The target is antibiotic biosynthesis monooxygenase from Exiguobacterium.

Target sequence: MIQLIARIKAHPGQAEQLAHVIEGVILPSRAESGCLTYQAHRAKNDTHVFYFYEQWRDQKAFDDHVASAHYQTYRTDSANLVSDRSLTFLQDVSK

Starting nanobody, numbered sequentially along the chain: EVQLVESGGGLVKPGGSLRLSCAASGFTSSIAAMAWFRQAPGKEREFVSAIRTSGSTYYADSVKGRFTISRDNAKNSLYLQMNSLRAEDTAVYYCAASLPGSDGVRLPGNYDYWGQGTLVTVSS

Predicted complex (target, then binder):
């Protein structure tokens, strides 16, 4: 299982446009057969910061997501809106 | 997990040279570009140079002709040769890497993985 958090921060003045772009990638990502979890949230104390929480069945499922048309569109449409981006891969604490 | 570790920073006189290295580990596939960014105290992070997996290179106008980016695929290492250094090159230099998804190699929002940085000080 591949598990990650993505943190995305919008440029000043671009948060609402970024939210719109992010909204468009949610349902297509959840529809992927390898998607176990796909959630997008906005930070309450900084409206320019968004978090994705994602779980994929395996590495192939994650690679298929990255190669997908909806992911590529999301990256293209968000490229000029995002000031900071980072991915953190996770493992369960009990393991 | 992709990890990036920079090295080679230090103190150098104006007109001098340094070579920065970035050791990359944990790459499984799907890295489209690697880049150097820098941040001086009190300033925004700025683009320095990038190299795509294809070998295509990109430079900020302020460093073109003085800096050379290169990559050693066998060692999974990224390098920045910095010549003719100036006081305005003083900054923390960051290595970054991106998943595929856009052609925005100059944009910090294009990059998914970041190192911790290495300090370069150019001073008399």
């Amino acid at each position: 299982m591949i598990q990650l958090i993505a943190r995305i921060k919008a440029h000043p003045g671009q948060a609402e446009q970024l939210a719109h772009v992010i909204e468009g990638v949610i349902l297509p990502s959840r529809a992927e057969s390898g998607c176990l979890t796909y959630q997008a949230h906005r930070a309450k104390n900084d409206t320019h910061v968004f978090y994705f929480y994602e779980q994929w069945r395996d590495q192939k499922a994650f690679d298929d997501h990255v190669a997908s048309a909806h992911y590529q569109t999301y990256r293209t449409d968000s490229a000029n809106l995002v000031s900071d981006r980072s991915l953190t891969f996770l493992q369960d604490v009990s393991k | 997990e992709v990890q990036l570790v920079e090295s080679g920073g230090g103190l150098v006189k104006p007109g001098g040279s340094l070579r920065l290295s970035c050791a990359a580990s944990g790459f499984t596939s799907s890295i489209a570009a690697m880049a150097w960014f820098r941040q001086a105290p009190g300033k925004e992070r700025e683009f320095v140079s990038a190299i795509r997996t294809s070998g295509s290179t990109y430079y900020a106008d302020s460093v073109k002709g003085r800096f050379t980016i290169s990559r050693d695929n066998a060692k999974n290492s990224l390098y920045l040769q910095m010549n003719s250094l100036r006081a305005e090159d003083t900054a923390v230099y960051y290595c970054a890497a991106s998943l595929p998804g856009s052609d925005g190699v100059r944009l910090p929002g294009n990059y998914d993985y970041w190192g911790q940085g290495t300090l370069v000080t150019v001073s008399s």

All structures and binding outcomes here were computed predictions, not laboratory measurements.

## Candidate 1: S29R/S30Y

In the binder's CDR1, S29 grazed target D63 and S30 had no consistent partner. After S29R/S30Y, the binder showed a predicted loss in affinity relative to its parent, the starting design. It could not be placed reliably on the target, leaving the cause unclear.

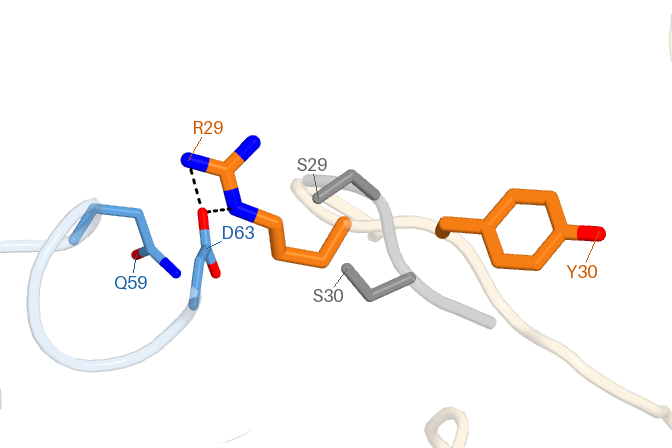
S29R/S30Y near target Q59 and D63, with old side chains gray, new ones orange and target residues blue. Dashes in these pictures mark polar contacts in a single prediction; the text goes by what most predictions agree on, which may be fewer bonds.

## Candidate 2: P108N/N110I

In CDR3, P108 brushed target S83, while N110 made a backbone hydrogen bond to target R75. The P108N/N110I variant was predicted to engage the target far less strongly than the parent. No dependable binding geometry emerged. Losing proline's rigidity or adding a branched isoleucine might each have distorted the loop.

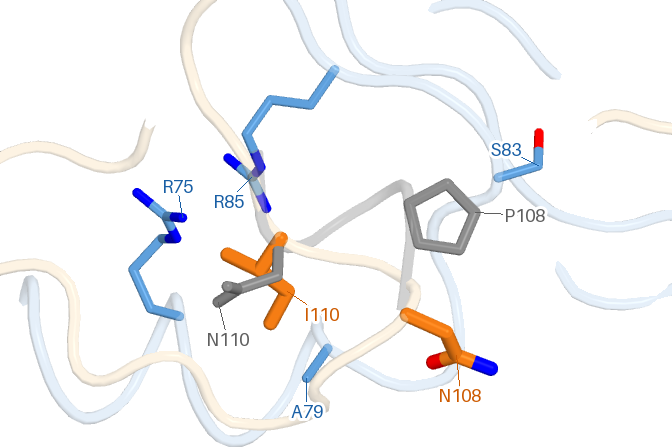
P108N/N110I laid onto the parent's pose, with target R75, A79, S83 and R85.

## Candidate 3: Y111I

CDR3 residue Y111 made only glancing contact with target R85. In predicted binding, Y111I made the binder inferior to the parent. Its placement became uncertain, which so marginal a contact did little to explain.

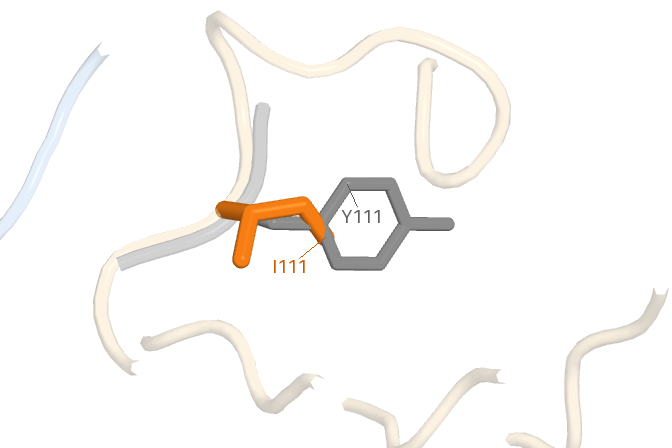
Y111I, with no target residue close enough to be drawn.

## Candidate 4: G104L

G104, also in CDR3, had no lasting contact with the target. With G104L, the complex was predicted to form more readily, and this design became the parent. The leucine rested against target A79, probably covering a small nonpolar patch of helix that glycine could not reach.

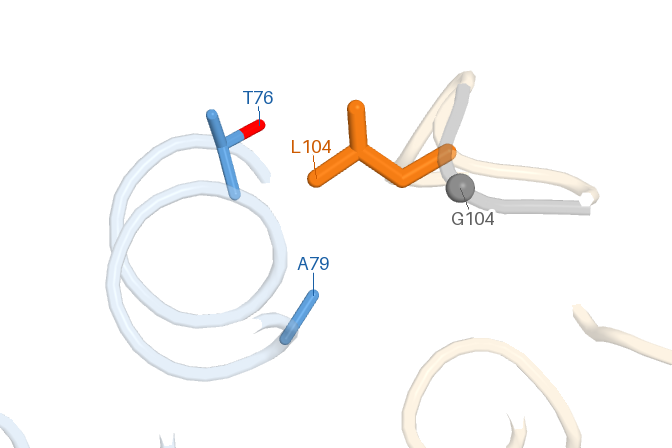
G104L with target T76 and A79.

## Candidate 5: T28I

T28 in CDR1 hydrogen-bonded to target Q59. Modelling said T28I left the interface about as strong as the parent's, so it was not kept. Isoleucine bonded to target Q59 through the backbone and leaned on target F89, perhaps offsetting the lost hydroxyl.

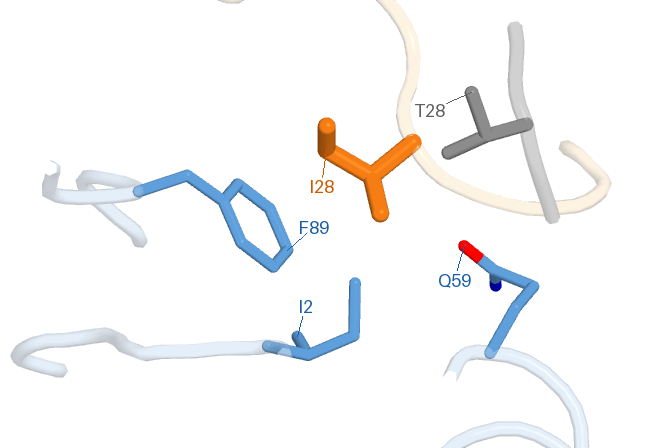
T28I with target I2, Q59 and F89.

## Candidate 6: G101S

In the parent's CDR3, G101 skimmed target Y71, Q72, R75 and T76. After G101S, predicted affinity roughly matched the parent's, and the edit was dropped.

Serine only grazed target Q72. Binder P100 gained packing against target Y71 and R75, as did binder L104 against target T76. However, binder L99 left target V66, and framework W114 lost its hydrogen bond to the backbone of target R85. These shifts may have cancelled out.

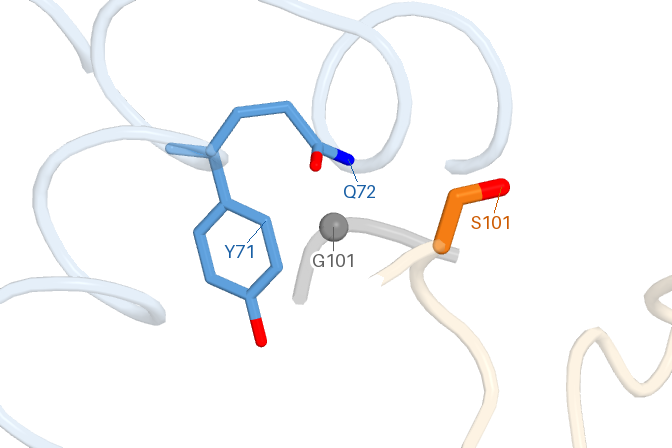
G101S with target Y71 and Q72.

## Candidate 7: G101L

G101L put a larger, nonpolar residue in place of the same lightly contacting glycine. This variant was expected to engage the target about as strongly as the parent, which stayed in place. Leucine also just brushed target Q72, with the same shifts in neighbouring packing as serine. Apparently a side chain here found little to grip.

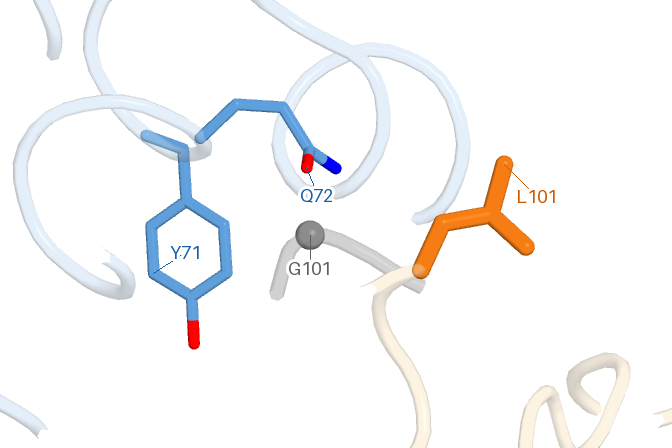
G101L with target Y71 and Q72.

## Candidate 8: P100M/Y111I

Binder P100 sat against target V66, and binder Y111 lay at the fringe of target R75 and R85. For predicted binding, P100M/Y111I made the binder superior to the parent, and both edits were carried forward.

M100 lay along target Y71, Q72 and R75, while I111 merely grazed target R85. In CDR1, F27 settled against target Q59 as T28 and S29 lost their hydrogen bonds to it. Flexible methionine plausibly suited the helix surface, although this pair alone could not apportion the credit.

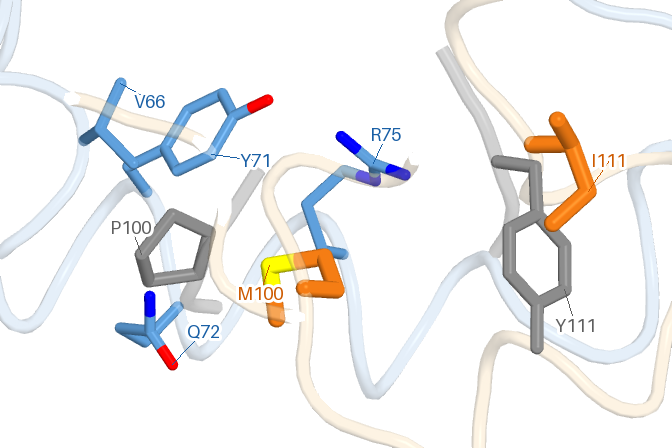
P100M/Y111I with target V66, Y71, Q72 and R75.

## Candidate 9: L99I/M100F

In CDR3, L99 contacted target F62 and V66, and M100 covered target Y71, Q72 and R75. Upon L99I/M100F, the modelled complex formed about as readily, and the parent was retained.

I99 moved to target L87, and F100 kept target Q72 and R75 but not Y71. Binder F27 and Y113 lost their packing against target Q59 and F89, respectively. The contacts did not explain why these losses cost so little.

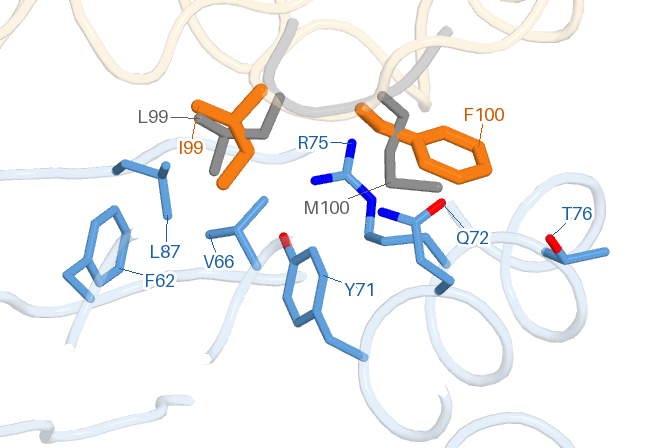
L99I/M100F with target F62, V66, Y71, Q72, R75 and L87.

## Candidate 10: L99I/G101D

Binder L99 again began against target F62 and V66, while G101 now had no regular partner. The prediction was that L99I/G101D left interface strength about unchanged, so neither edit was kept.

I99 met target V66, Y71 and L87, and D101 found no stable contact. Binder F27 replaced Y113 against target F89, and binder L107 lost target N80. This looked like an even trade of packing.

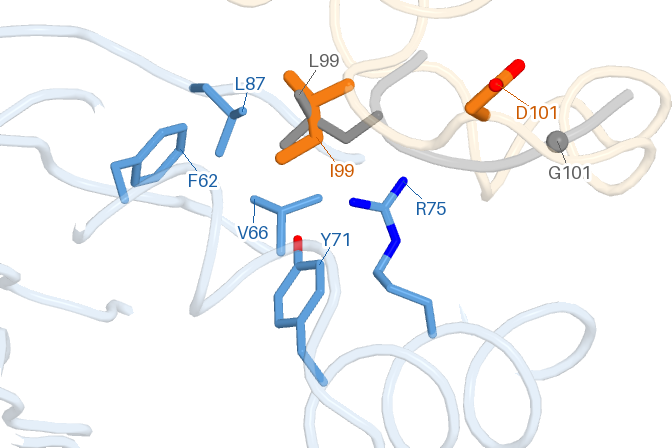
L99I/G101D with target F62, V66, Y71, R75 and L87.

## Candidate 11: M100Y/D112Q

Binder M100 lay against target Y71, Q72 and R75, while CDR3's D112 formed a salt bridge with target R75 and touched target L87. After M100Y/D112Q, the binder showed a large predicted loss in affinity relative to the parent. No trustworthy pose remained. Neutral glutamine could not preserve the salt bridge, a likely cause, though tyrosine's bulk may also have mattered.

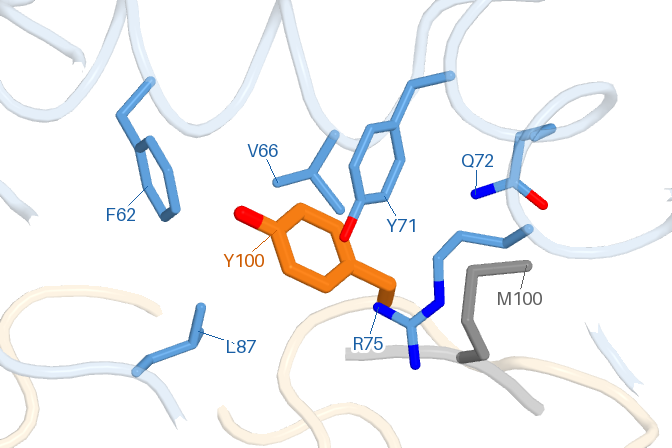
M100Y laid onto the parent's pose, with target F62, V66, Y71, Q72, R75 and L87.

## Candidate 12: G109H/I111Y

G109 in CDR3 made a backbone hydrogen bond to target R85, which binder I111 touched lightly. The G109H/I111Y variant was computed to engage the target much less strongly than the parent. Its contacts could not be assigned confidently. The loop may have needed glycine's small size or backbone freedom, but G109H was never tried alone.

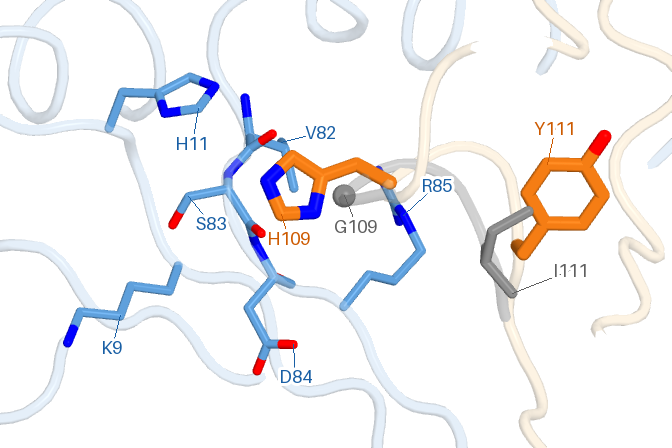
G109H/I111Y laid onto the parent's pose, with target V82, S83, D84 and R85.

## Candidate 13: N110F

Binder N110 held target R75 through a backbone hydrogen bond. In terms of predicted binding, N110F made the binder better than the parent, which it replaced.

Phenylalanine kept that bond and added packing against target R75, probably helping because aromatic rings sit well against arginine. Binder D112 gained a salt bridge with target R85, and binder T28 and S29 regained their bonds to target Q59. In exchange, binder E1 and F27 came away from target F89 and Q59, respectively, and binder G109 lost its bond to target R85.

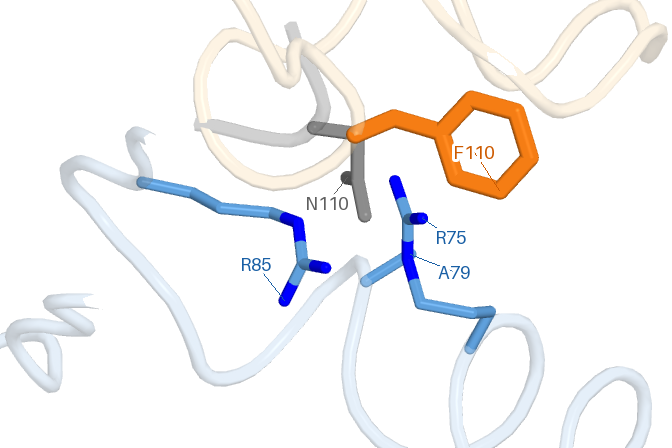
N110F with target R75, A79 and R85.

## Candidate 14: D112G

Binder D112 now bridged target R75 and R85, and met target L87 through both packing and a backbone-to-backbone hydrogen bond. With D112G, the complex was predicted to form far less readily than the parent's. The binder had no convincing placement. Removing the negative charge paired with those arginines was the likely reason, and glycine may also have loosened the backbone.

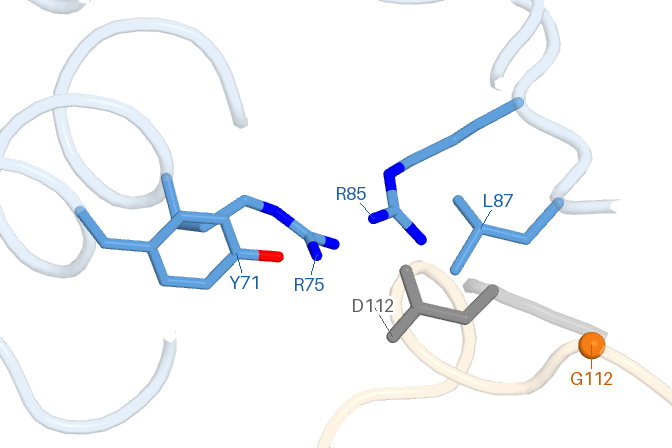
D112G with target Y71, R75, R85 and L87.

## Candidate 15: L107H

L107 in CDR3 nestled against target A79 and N80. Modelling said L107H greatly weakened the interface relative to the parent. The bound arrangement was uncertain, but a polar, flat histidine was presumably a poor substitute for leucine against alanine's methyl group.

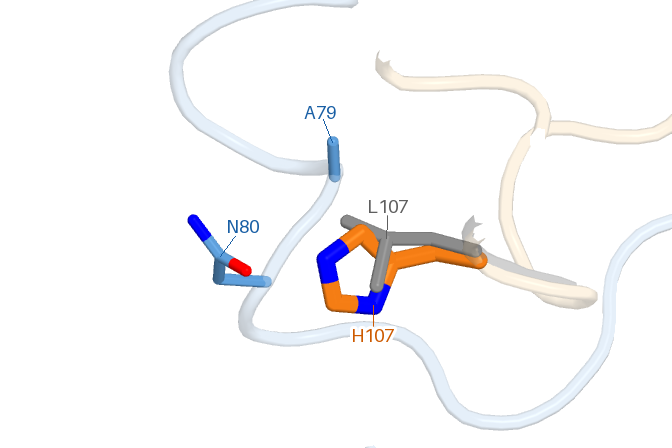
L107H laid onto the parent's pose, with target A79 and N80.

## Candidate 16: I111Y

Binder I111 only skirted target R75, R85 and S86. After I111Y restored the starting residue, predicted affinity fell below the parent's.

Tyrosine still grazed both target arginines, but binder L99, M100 and L104 lost packing against target V66, Y71 and A79, respectively. Position 111 therefore seemed to act indirectly, through loop shape. Since tyrosine had been preferred in the starting design, the better residue apparently depended on the rest of CDR3.

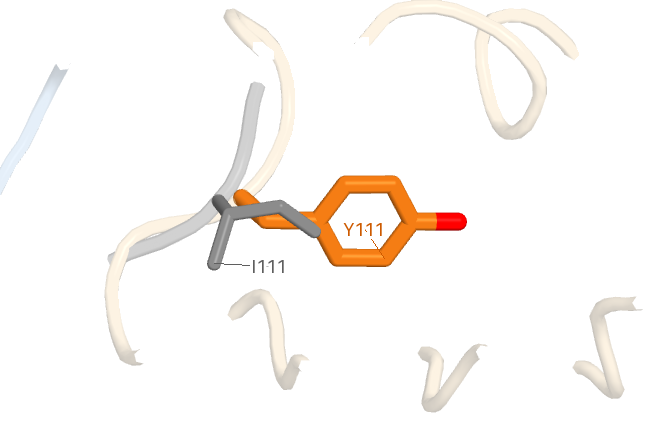
I111Y, with no target residue near enough to be shown.

## The final design and what the predictions favored

Candidate 13 was the overall best, carrying P100M/G104L/N110F/Y111I. It was predicted to bind far better than the start, with moderate confidence in its interface.

Final sequence: EVQLVESGGGLVKPGGSLRLSCAASGFTSSIAAMAWFRQAPGKEREFVSAIRTSGSTYYADSVKGRFTISRDNAKNSLYLQMNSLRAEDTAVYYCAASLMGSDLVRLPGFIDYWGQGTLVTVSS

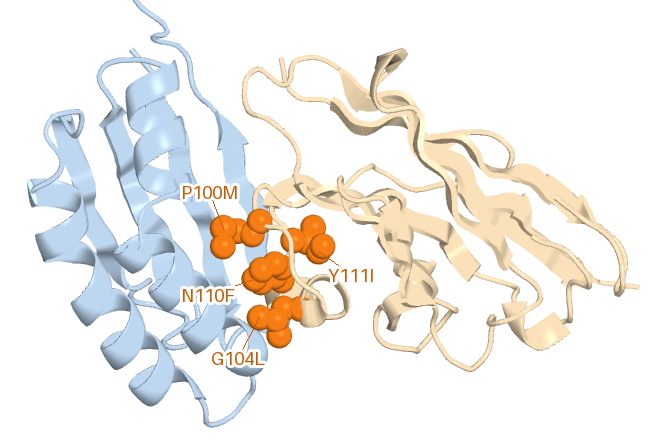
The whole final complex, with the target pale blue, the binder pale orange and the P100M/G104L/N110F/Y111I side chains as orange spheres.

The predictions favored an acidic residue at binder position 112, paired with target R75 and R85, amid nonpolar CDR3 packing. That meant methionine at 100 along target Y71, Q72 and R75, phenylalanine at 110 against target R75, and leucines at 104 and 107 around target A79. Isoleucine at 111 was preferred in this edited loop, though not in the original.

Binder L99 covered target F62 and V66, and binder Y113 covered target L87 and F89. Hydrogen bonds linked binder T28 and S29 to target Q59, binder S29 to target D63, and framework W114 to the backbone of target R85. Binder positions 28 and 101 tolerated the substitutions tried without benefiting.

The clearest things to avoid in the binder were losing the aspartate at 112 and putting histidine at 107. The predictions also disfavored S29R/S30Y and, strongly, P108N/N110I and G109H/I111Y, although each of those results applied to the pair as a whole.